The starting design is a 70-residue minibinder directed at a DUF3558 domain-containing protein from Streptosporangiales, and it sits with its third, fourth and fifth strands against the target. All structures and binding effects described here are computed, and none is measured.

Target sequence: MRTPLLPVLLTAVLLATSACSSSPPPDNRPLGDVTAKPQECGLISRDAIARAIGLDDFLATGSRPGERFDRCIVRKLQSDEIGAELSITFDNPSSLSLDELEGTKQHDRGVDLPADLGPGFTAQFEGKDGLRTYAYAWTPDTRRRLSIWITPGAPGRDHRADAIEFVRQLRPILLAPSTK

Starting design: MEYYYLEIETEKGDFRVKIPLPFPKKEKGKPIREFFFVIHLNKKGVRLFLNILVYEEDGKLYFKYDAEVQ

Structure prediction before any mutation:
Amino acid sequence: MRTPLLPVLLTAVLLATSACSSSPPPDNRPLGDVTAKPQECGLISRDAIARAIGLDDFLATGSRPGERFDRCIVRKLQSDEIGAELSITFDNPSSLSLDELEGTKQHDRGVDLPADLGPGFTAQFEGKDGLRTYAYAWTPDTRRRLSIWITPGAPGRDHRADAIEFVRQLRPILLAPSTK
Amino acid sequence: MEYYYLEIETEKGDFRVKIPLPFPKKEKGKPIREFFFVIHLNKKGVRLFLNILVYEEDGKLYFKYDAEVQ
Repeated sequence: MRTPLLPVLLTAVLLATSACSSSPPPDNRPLGDVTAKPQECGLISRDAIARAIGLDDFLATGSRPGERFDRCIVRKLQSDEIGAELSITFDNPSSLSLDELEGTKQHDRGVDLPADLGPGFTAQFEGKDGLRTYAYAWTPDTRRRLSIWITPGAPGRDHRADAIEFVRQLRPILLAPSTK
Repeated sequence: MEYYYLEIETEKGDFRVKIPLPFPKKEKGKPIREFFFVIHLNKKGVRLFLNILVYEEDGKLYFKYDAEVQ
């Protein structure tokens, strides 16, 4: 009877070239205006995304133009892989208390944002999908929180600096003082 | 806003996450939306990292997800 079930073979023929041991060339180009058009998710520059993650072809989903921004999640076009290369989220209200934010900073050995960027920190750790780099920034009352996650990020870039630059440019838009 | 509640099993327990609706239209056969949730499990920074892909096929929604505790 029948055909072998070749499994559906995933015949992944791997030509393993070890590229992981050599340092990629530095990429010191600025992110540019992170809200420049054309945009993804109604706010985030497509060019800034591409530079931060090192991919020109990606799928971004989240908020839509004309809606209040709450998220932009960017992934590779490869349909079988799960994992966000970049995630920018805005929580209003934030579900985290200051104690939880401080506990997280200690857990990850976080580094405070530059002082002129207000309360927040960055951290890096190895996750399942490679190096994770993130920044949290919040309002002094902790009710609003901006989160930037980069996994793993474009080769040769300083991912902590990129996360900070997203915070620097997005804070006046998303974390501005409330009038009511 | 309406939510779809997705039950997720992990090594650290079962979680229910809220997935906002409605979903935007996208090209058939590709993920129509991805979610990335960071769910804090305690005040000491232990978290569940959750990536969810949503697909539409023949009028039905399908979910693939990956979860990691850190």

At the center, binder Phe36, Val38 and Phe49 gather around target Trp149. To one side, binder Glu34 pairs with target Arg75, and binder Asn51 and Leu53 cover target Ile82. Binder Arg47, Asp66 and Glu68 form salt bridges with target Asp108, Lys128 and Arg132, respectively. Each mutant is made from, and compared with, the best design so far, called the baseline.

The alanine 67 to glutamine mutant is predicted to perform better against the target than the baseline. Either residue at this fifth-strand position only grazes target Lys128. Elsewhere, binder Glu34 loses a backbone hydrogen bond to target Thr61 and binder Phe36 leaves target Ile73, so the contacts do not explain the gain. Gln67 is carried forward.

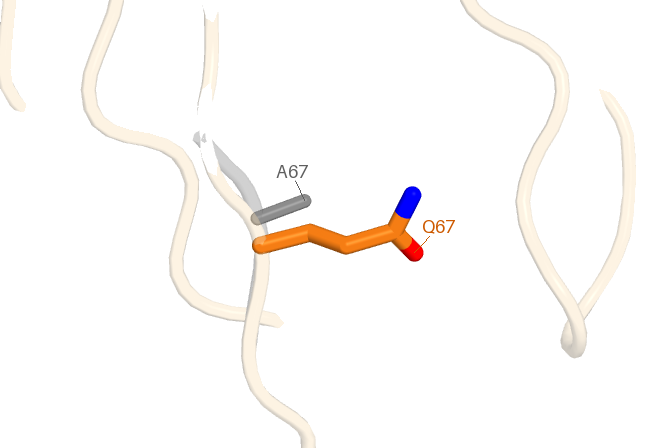
Binder alanine 67 to glutamine, with the old side chain gray and the new one orange; target residues, otherwise blue, are too distant to appear. Each close-up shows one of several predicted models, with close polar atoms joined by dashes; only those that persist from model to model count as bonds in the text.

For valine 38 to alanine, predicted affinity falls. In the third strand, valine rests against target Trp149, whereas alanine scarcely reaches that ring or target Tyr136. The smaller side chain probably leaves this hydrophobic patch underfilled. Binder Glu34 also loses its hydrogen bonds to the backbone of target Gly83 and Ala84.

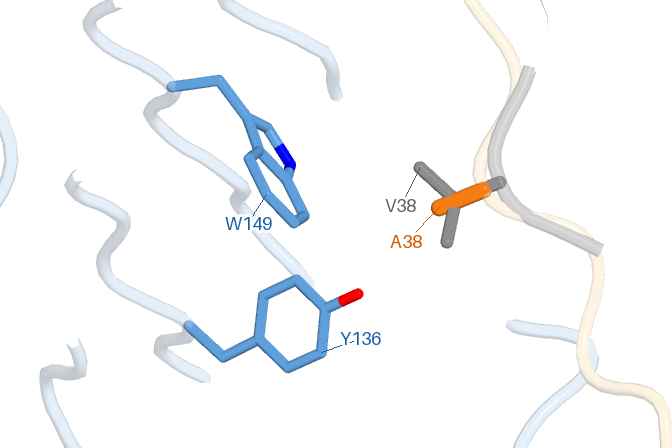
Binder valine 38 to alanine, with target Tyr136 and Trp149.

In the arginine 47 to glutamine mutant, the binder's modelled hold on the target is weaker. This fourth-strand residue stays against target Thr104 and hydrogen bonds to target Asp108, Tyr134 and Tyr136, but the salt bridge to Asp108 is gone. Neutral hydrogen bonds appear not to make up for the charge pair.

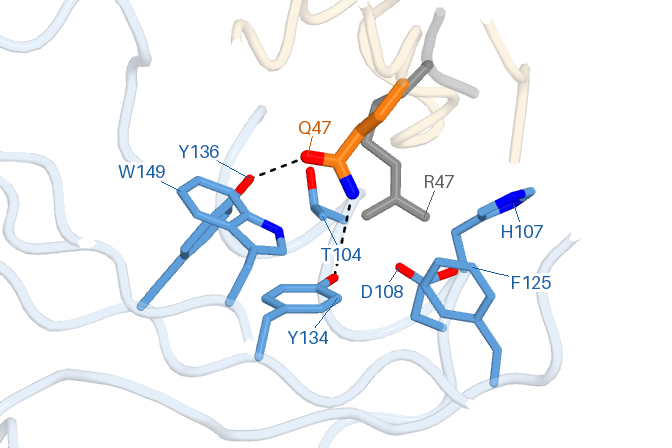
Binder arginine 47 to glutamine, with target residues including Thr104, Asp108, Tyr134 and Tyr136.

With glutamine 70 changed to glutamate, the design is expected to bind far more weakly than the baseline. Both versions of the binder's terminal residue lie on target Phe125, while binder Glu34 again lets go of target Gly83 and Ala84. Because the side chains are similar in shape, the added negative charge is the likely cause, although the contacts do not account for so large a loss.

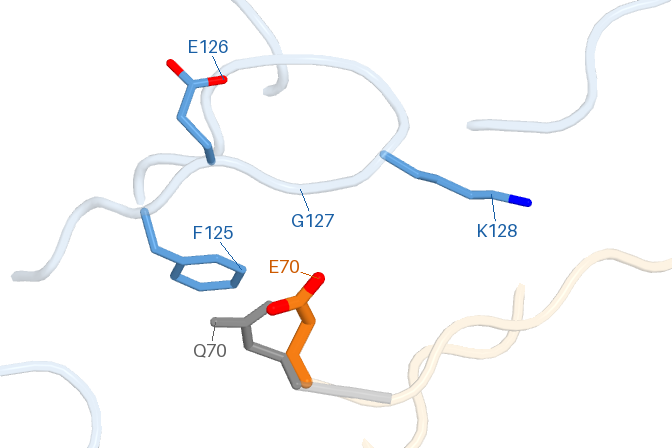
Binder glutamine 70 to glutamate, with target Phe125, Glu126, Gly127 and Lys128.

In terms of predicted binding, isoleucine 32 to valine with lysine 44 to glutamine is a step backward. Shortening binder residue 32 removes its contact with target Leu59, while loop residue 44 remains at the fringe of target Gly103 and His107. Binder Glu34 also loses its bonds to target Gly83 and Ala84. The lost hydrophobic contact is a plausible cause, but neither substitution is tested alone.

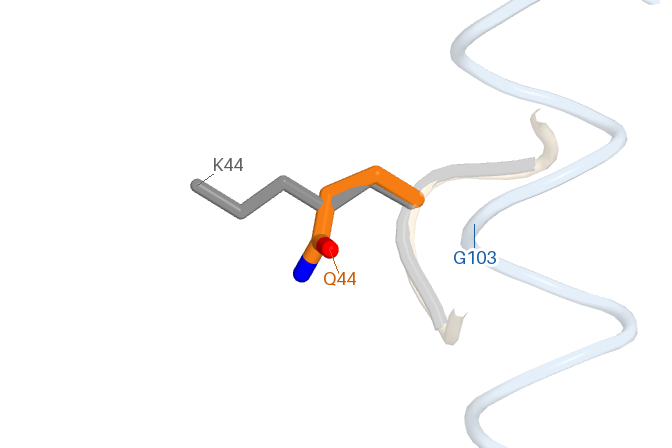
Binder lysine 44 to glutamine, with target Gly103.

The mutant combining leucine 53 to phenylalanine and glutamate 68 to aspartate is computed to be far looser than the baseline. It cannot be placed reliably on the target, so its contacts are unknown. In the baseline, binder Leu53 fits against target Arg75 and Ile82, and binder Glu68 reaches target Arg132 and the Lys128 backbone. The ring may crowd the first site, or the shorter acid may fall short of the second.

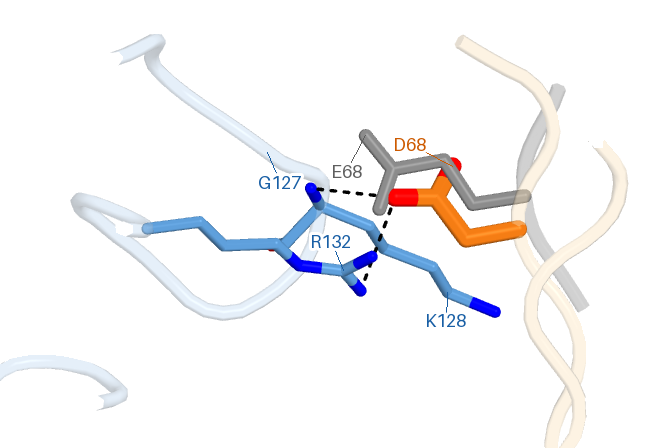
Binder glutamate 68 to aspartate, with target Gly127, Lys128 and Arg132.

The lysine 44 to leucine mutant is predicted to perform worse than the baseline. Lysine only brushes target Gly103 and His107, and leucine makes no lasting contact. The binder shifts, bringing its Glu34 and Phe35 to target Arg71 while losing target Gly83 and Ala84. A hydrophobic residue may suit this loop poorly, but the local contacts explain little.

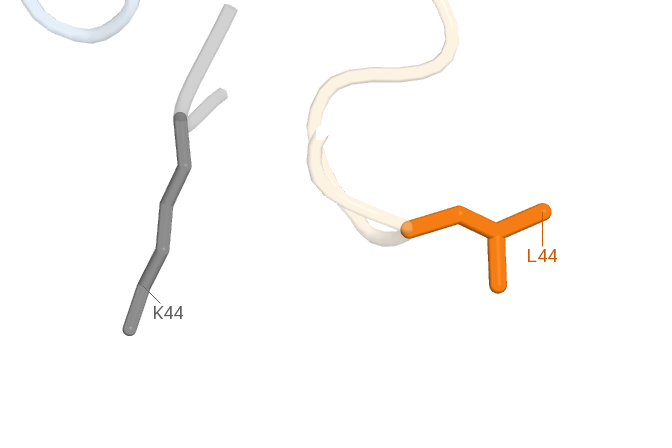
Binder lysine 44 to leucine, with the old binder laid onto the new pose and no target residue near enough to draw.

For isoleucine 32 to proline, computed affinity falls sharply. Isoleucine lies against target Leu59, and the mutant has no dependable pose. Proline lacks an amide hydrogen and restricts the backbone, so it may distort the third strand as well as remove that contact.

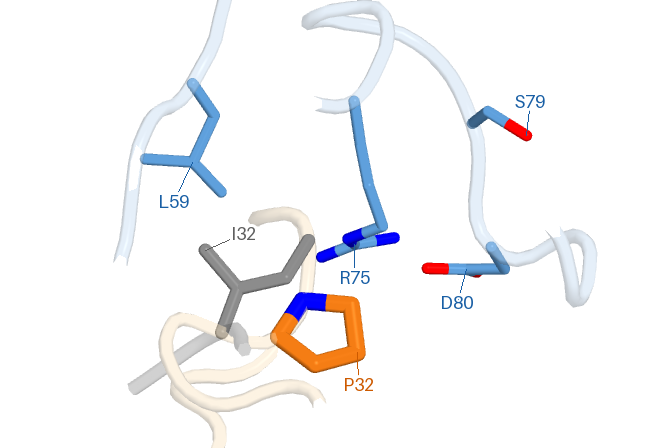
Binder isoleucine 32 to proline, with target Leu59, Arg75, Ser79 and Asp80.

In the mutant carrying valine 38 to alanine and phenylalanine 49 to histidine, the modelled hold is far weaker. Both original residues contact target Trp149, binder Phe49 also meets target Phe125, and the mutant's placement is uncertain. Alanine 38 alone costs less, which suggests that a smaller, more polar ring at 49 adds to the damage in this aromatic patch.

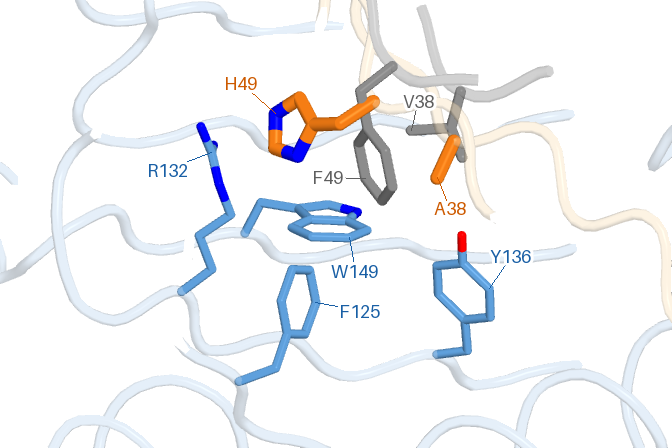
Binder phenylalanine 49 to histidine and valine 38 to alanine, with target Phe125, Arg132, Tyr136 and Trp149.

Aspartate 66 to valine is a setback for predicted binding. Valine keeps the fifth strand's contact with target Ile82 and removes a like charge near target Asp129, but it gives up the salt bridge to target Lys128. The binder also shifts, with its Arg33 and Glu34 engaging target Arg71. The lost charge pair may have helped to anchor the baseline pose.

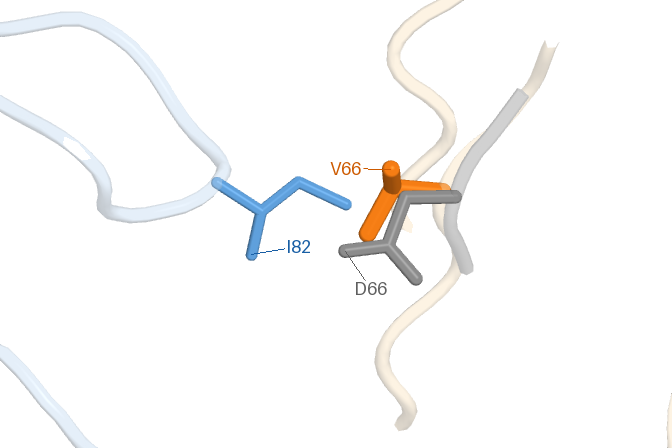
Binder aspartate 66 to valine beside target Ile82, with the old binder laid onto the new pose.

Phenylalanine 49 to tyrosine with leucine 53 to lysine is expected to give a much looser binder. No trustworthy pose emerges. Tyrosine would bring a hydroxyl toward target Phe125 and Trp149, and lysine would put a positive charge where leucine meets target Arg75 and Ile82. Either could be responsible.

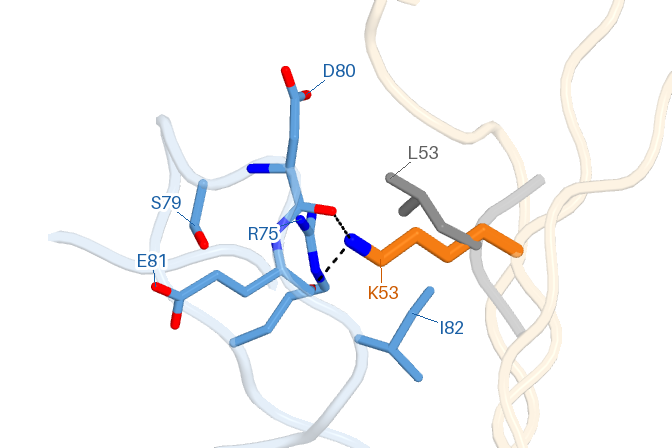
Binder leucine 53 to lysine, with target Arg75, Ser79, Asp80, Glu81 and Ile82.

The mutant with arginine 47 to isoleucine and glutamate 68 to serine is predicted to perform far worse than the baseline. Its position on the target is unresolved, but neither new side chain can form the original salt bridges to target Asp108 and Arg132. Their loss is a likely explanation, consistent with the earlier mutants at these positions.

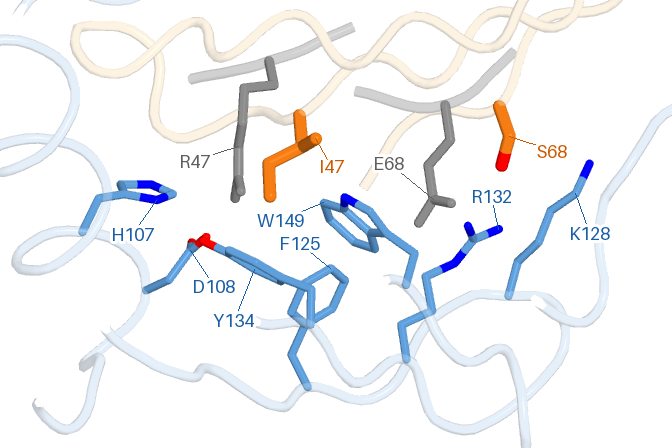
Binder arginine 47 to isoleucine and glutamate 68 to serine, with target residues including Asp108, Lys128, Arg132 and Tyr134.

For arginine 33 to aspartate with glutamate 34 to alanine, predicted affinity rises. Binder Arg33 sits near the like charge of target Arg71, whereas aspartate forms a salt bridge with it. Binder Ala34 gives up glutamate's links to target Arg75, Gly83 and Ala84, but settles against target Thr61 and Ile73 and makes a backbone hydrogen bond to Arg71. Binder Pro20 and Pro22 gain backbone hydrogen bonds to target Arg64, while binder Lys43 leaves target Glu100. Turning repulsion into attraction plausibly helps, though the credit belongs to the pair. Both substitutions join the baseline.

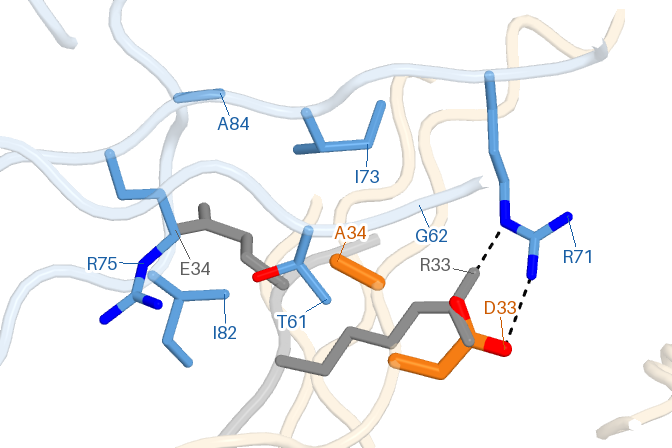
Binder arginine 33 to aspartate and glutamate 34 to alanine, with target residues including Thr61, Arg71, Ile73 and Arg75.

In the mutant with phenylalanine 36 to glutamine and isoleucine 39 to methionine, the modelled hold is stronger. Binder residue 36 trades packing against target Ser87 and Trp149 for a hydrogen bond to Ser87, and binder residue 39 has no stable target contact in either form. Binder His40 leaves target Leu96 and engages target Thr104 and Tyr136, while binder Asp66 loses its salt bridge to target Lys128. The new polar contacts may outweigh these losses, though an indirect effect of methionine is possible. Both substitutions are kept.

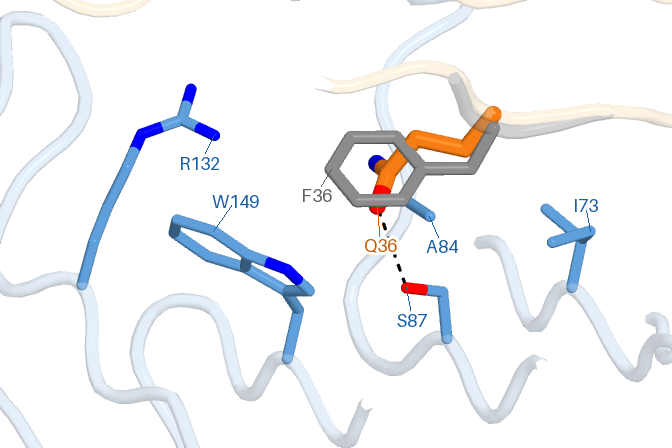
Binder phenylalanine 36 to glutamine, with target residues including Ile73, Ser87 and Trp149.

Phenylalanine 35 to tyrosine with lysine 64 to asparagine is a large step backward in predicted binding. Binder Phe35 leans on target Arg71 and binder Lys64 skims target Ile82, but neither replacement keeps a contact. The pose shifts, and binder Pro20 and Pro22 lose target Arg64. Releasing both target arginines may explain the decline, which cannot be assigned to either substitution.

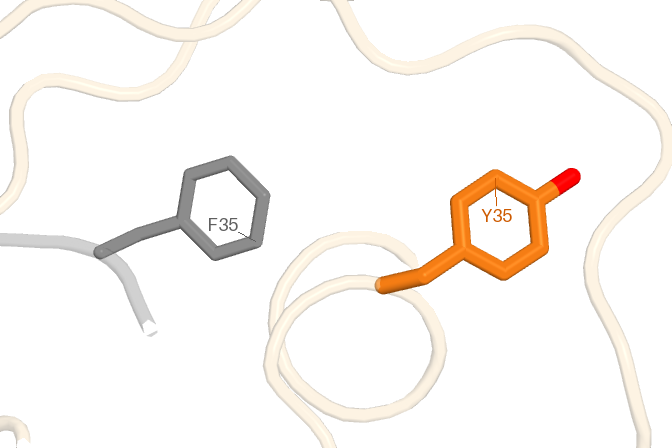
Binder phenylalanine 35 to tyrosine, with the old binder laid onto the new pose and no target residue near enough to draw.

Histidine 40 to phenylalanine with glutamine 70 to glutamate is computed to loosen binding greatly. The mutant has no reliable placement. In the baseline, binder His40 sits among target Thr104, Tyr134 and Trp149 and hydrogen bonds to target Tyr136, which a phenylalanine side chain cannot do. Binder Gln70 bonds to the backbone of target Lys128. Glutamate 70 is already very costly alone in an earlier baseline, so the role of phenylalanine is uncertain.

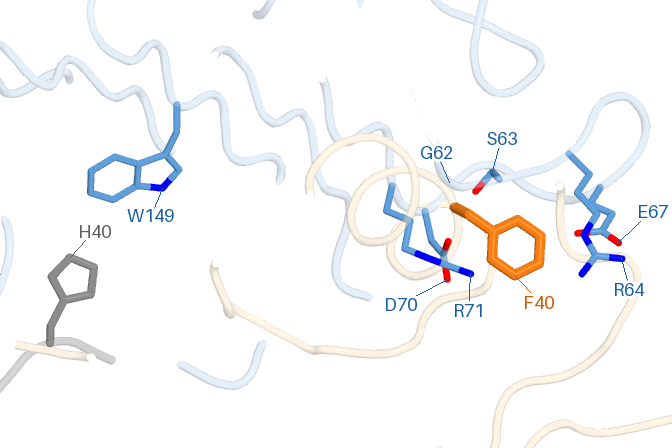
Binder histidine 40 to phenylalanine, laid onto the earlier design's pose, with target residues including Arg64, Glu67, Arg71 and Trp149.

With asparagine 42 changed to glutamine and leucine 53 to phenylalanine, the design is expected to bind far more weakly. Its pose is undetermined. Binder Asn42, in a loop, hydrogen bonds to target Thr104 and touches target His107, an arrangement that a longer amide may disturb. Phenylalanine 53 again accompanies a large loss, hinting at crowding near target Arg75 and Ile82, but it is never tested alone.

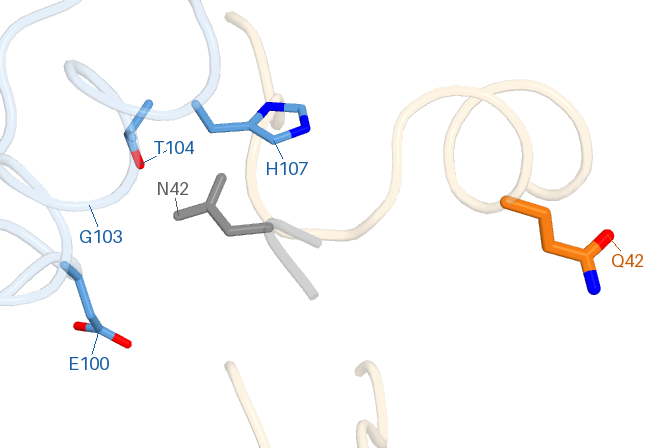
Binder asparagine 42 to glutamine, laid onto the earlier design's pose, with target Glu100, Gly103, Thr104 and His107.

The best design overall carries Asp33, Ala34, Gln36, Met39 and Gln67. It is predicted to bind far better than the starting design, and its interface is modelled with confidence.

Final design: MEYYYLEIETEKGDFRVKIPLPFPKKEKGKPIDAFQFVMHLNKKGVRLFLNILVYEEDGKLYFKYDQEVQ

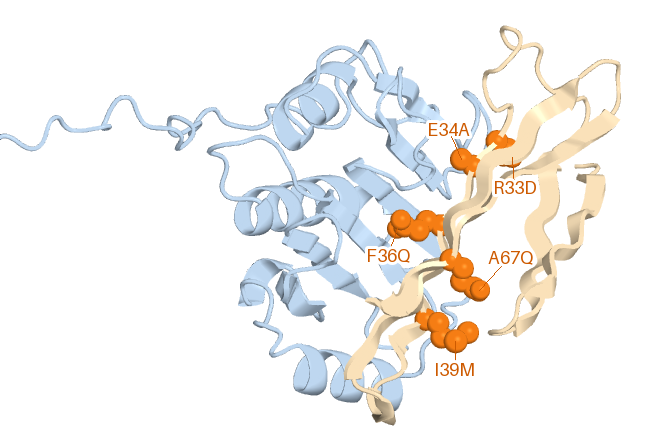
The final complex, with the target pale blue, the binder pale orange and side chains that differ from the start as orange spheres.

The predictions favor a hydrophobic center flanked by matched charges. Binder Val38 and Phe49 cover target Trp149, with Phe49 extending to target Phe125, and binder Leu53 fits against target Arg75 and Ile82. Around them, binder Arg47 pairs with target Asp108, binder Glu68 with target Arg132, and binder Asp33, favored together with a small Ala34, with target Arg71. Neutral polar side chains at binder positions 36, 40, 42 and 70 supply hydrogen bonds, and the backbone at binder Pro20 and Pro22 holds target Arg64.

On the binder, the predictions argue against proline at 32, a smaller residue at 38, leucine at 44, loss of charge at 47 or 66, and glutamate at 70. On the less direct evidence of paired substitutions, they also disfavor more polar rings at 35 or 49, a bulky or positive residue at 53, and a shorter side chain at 68.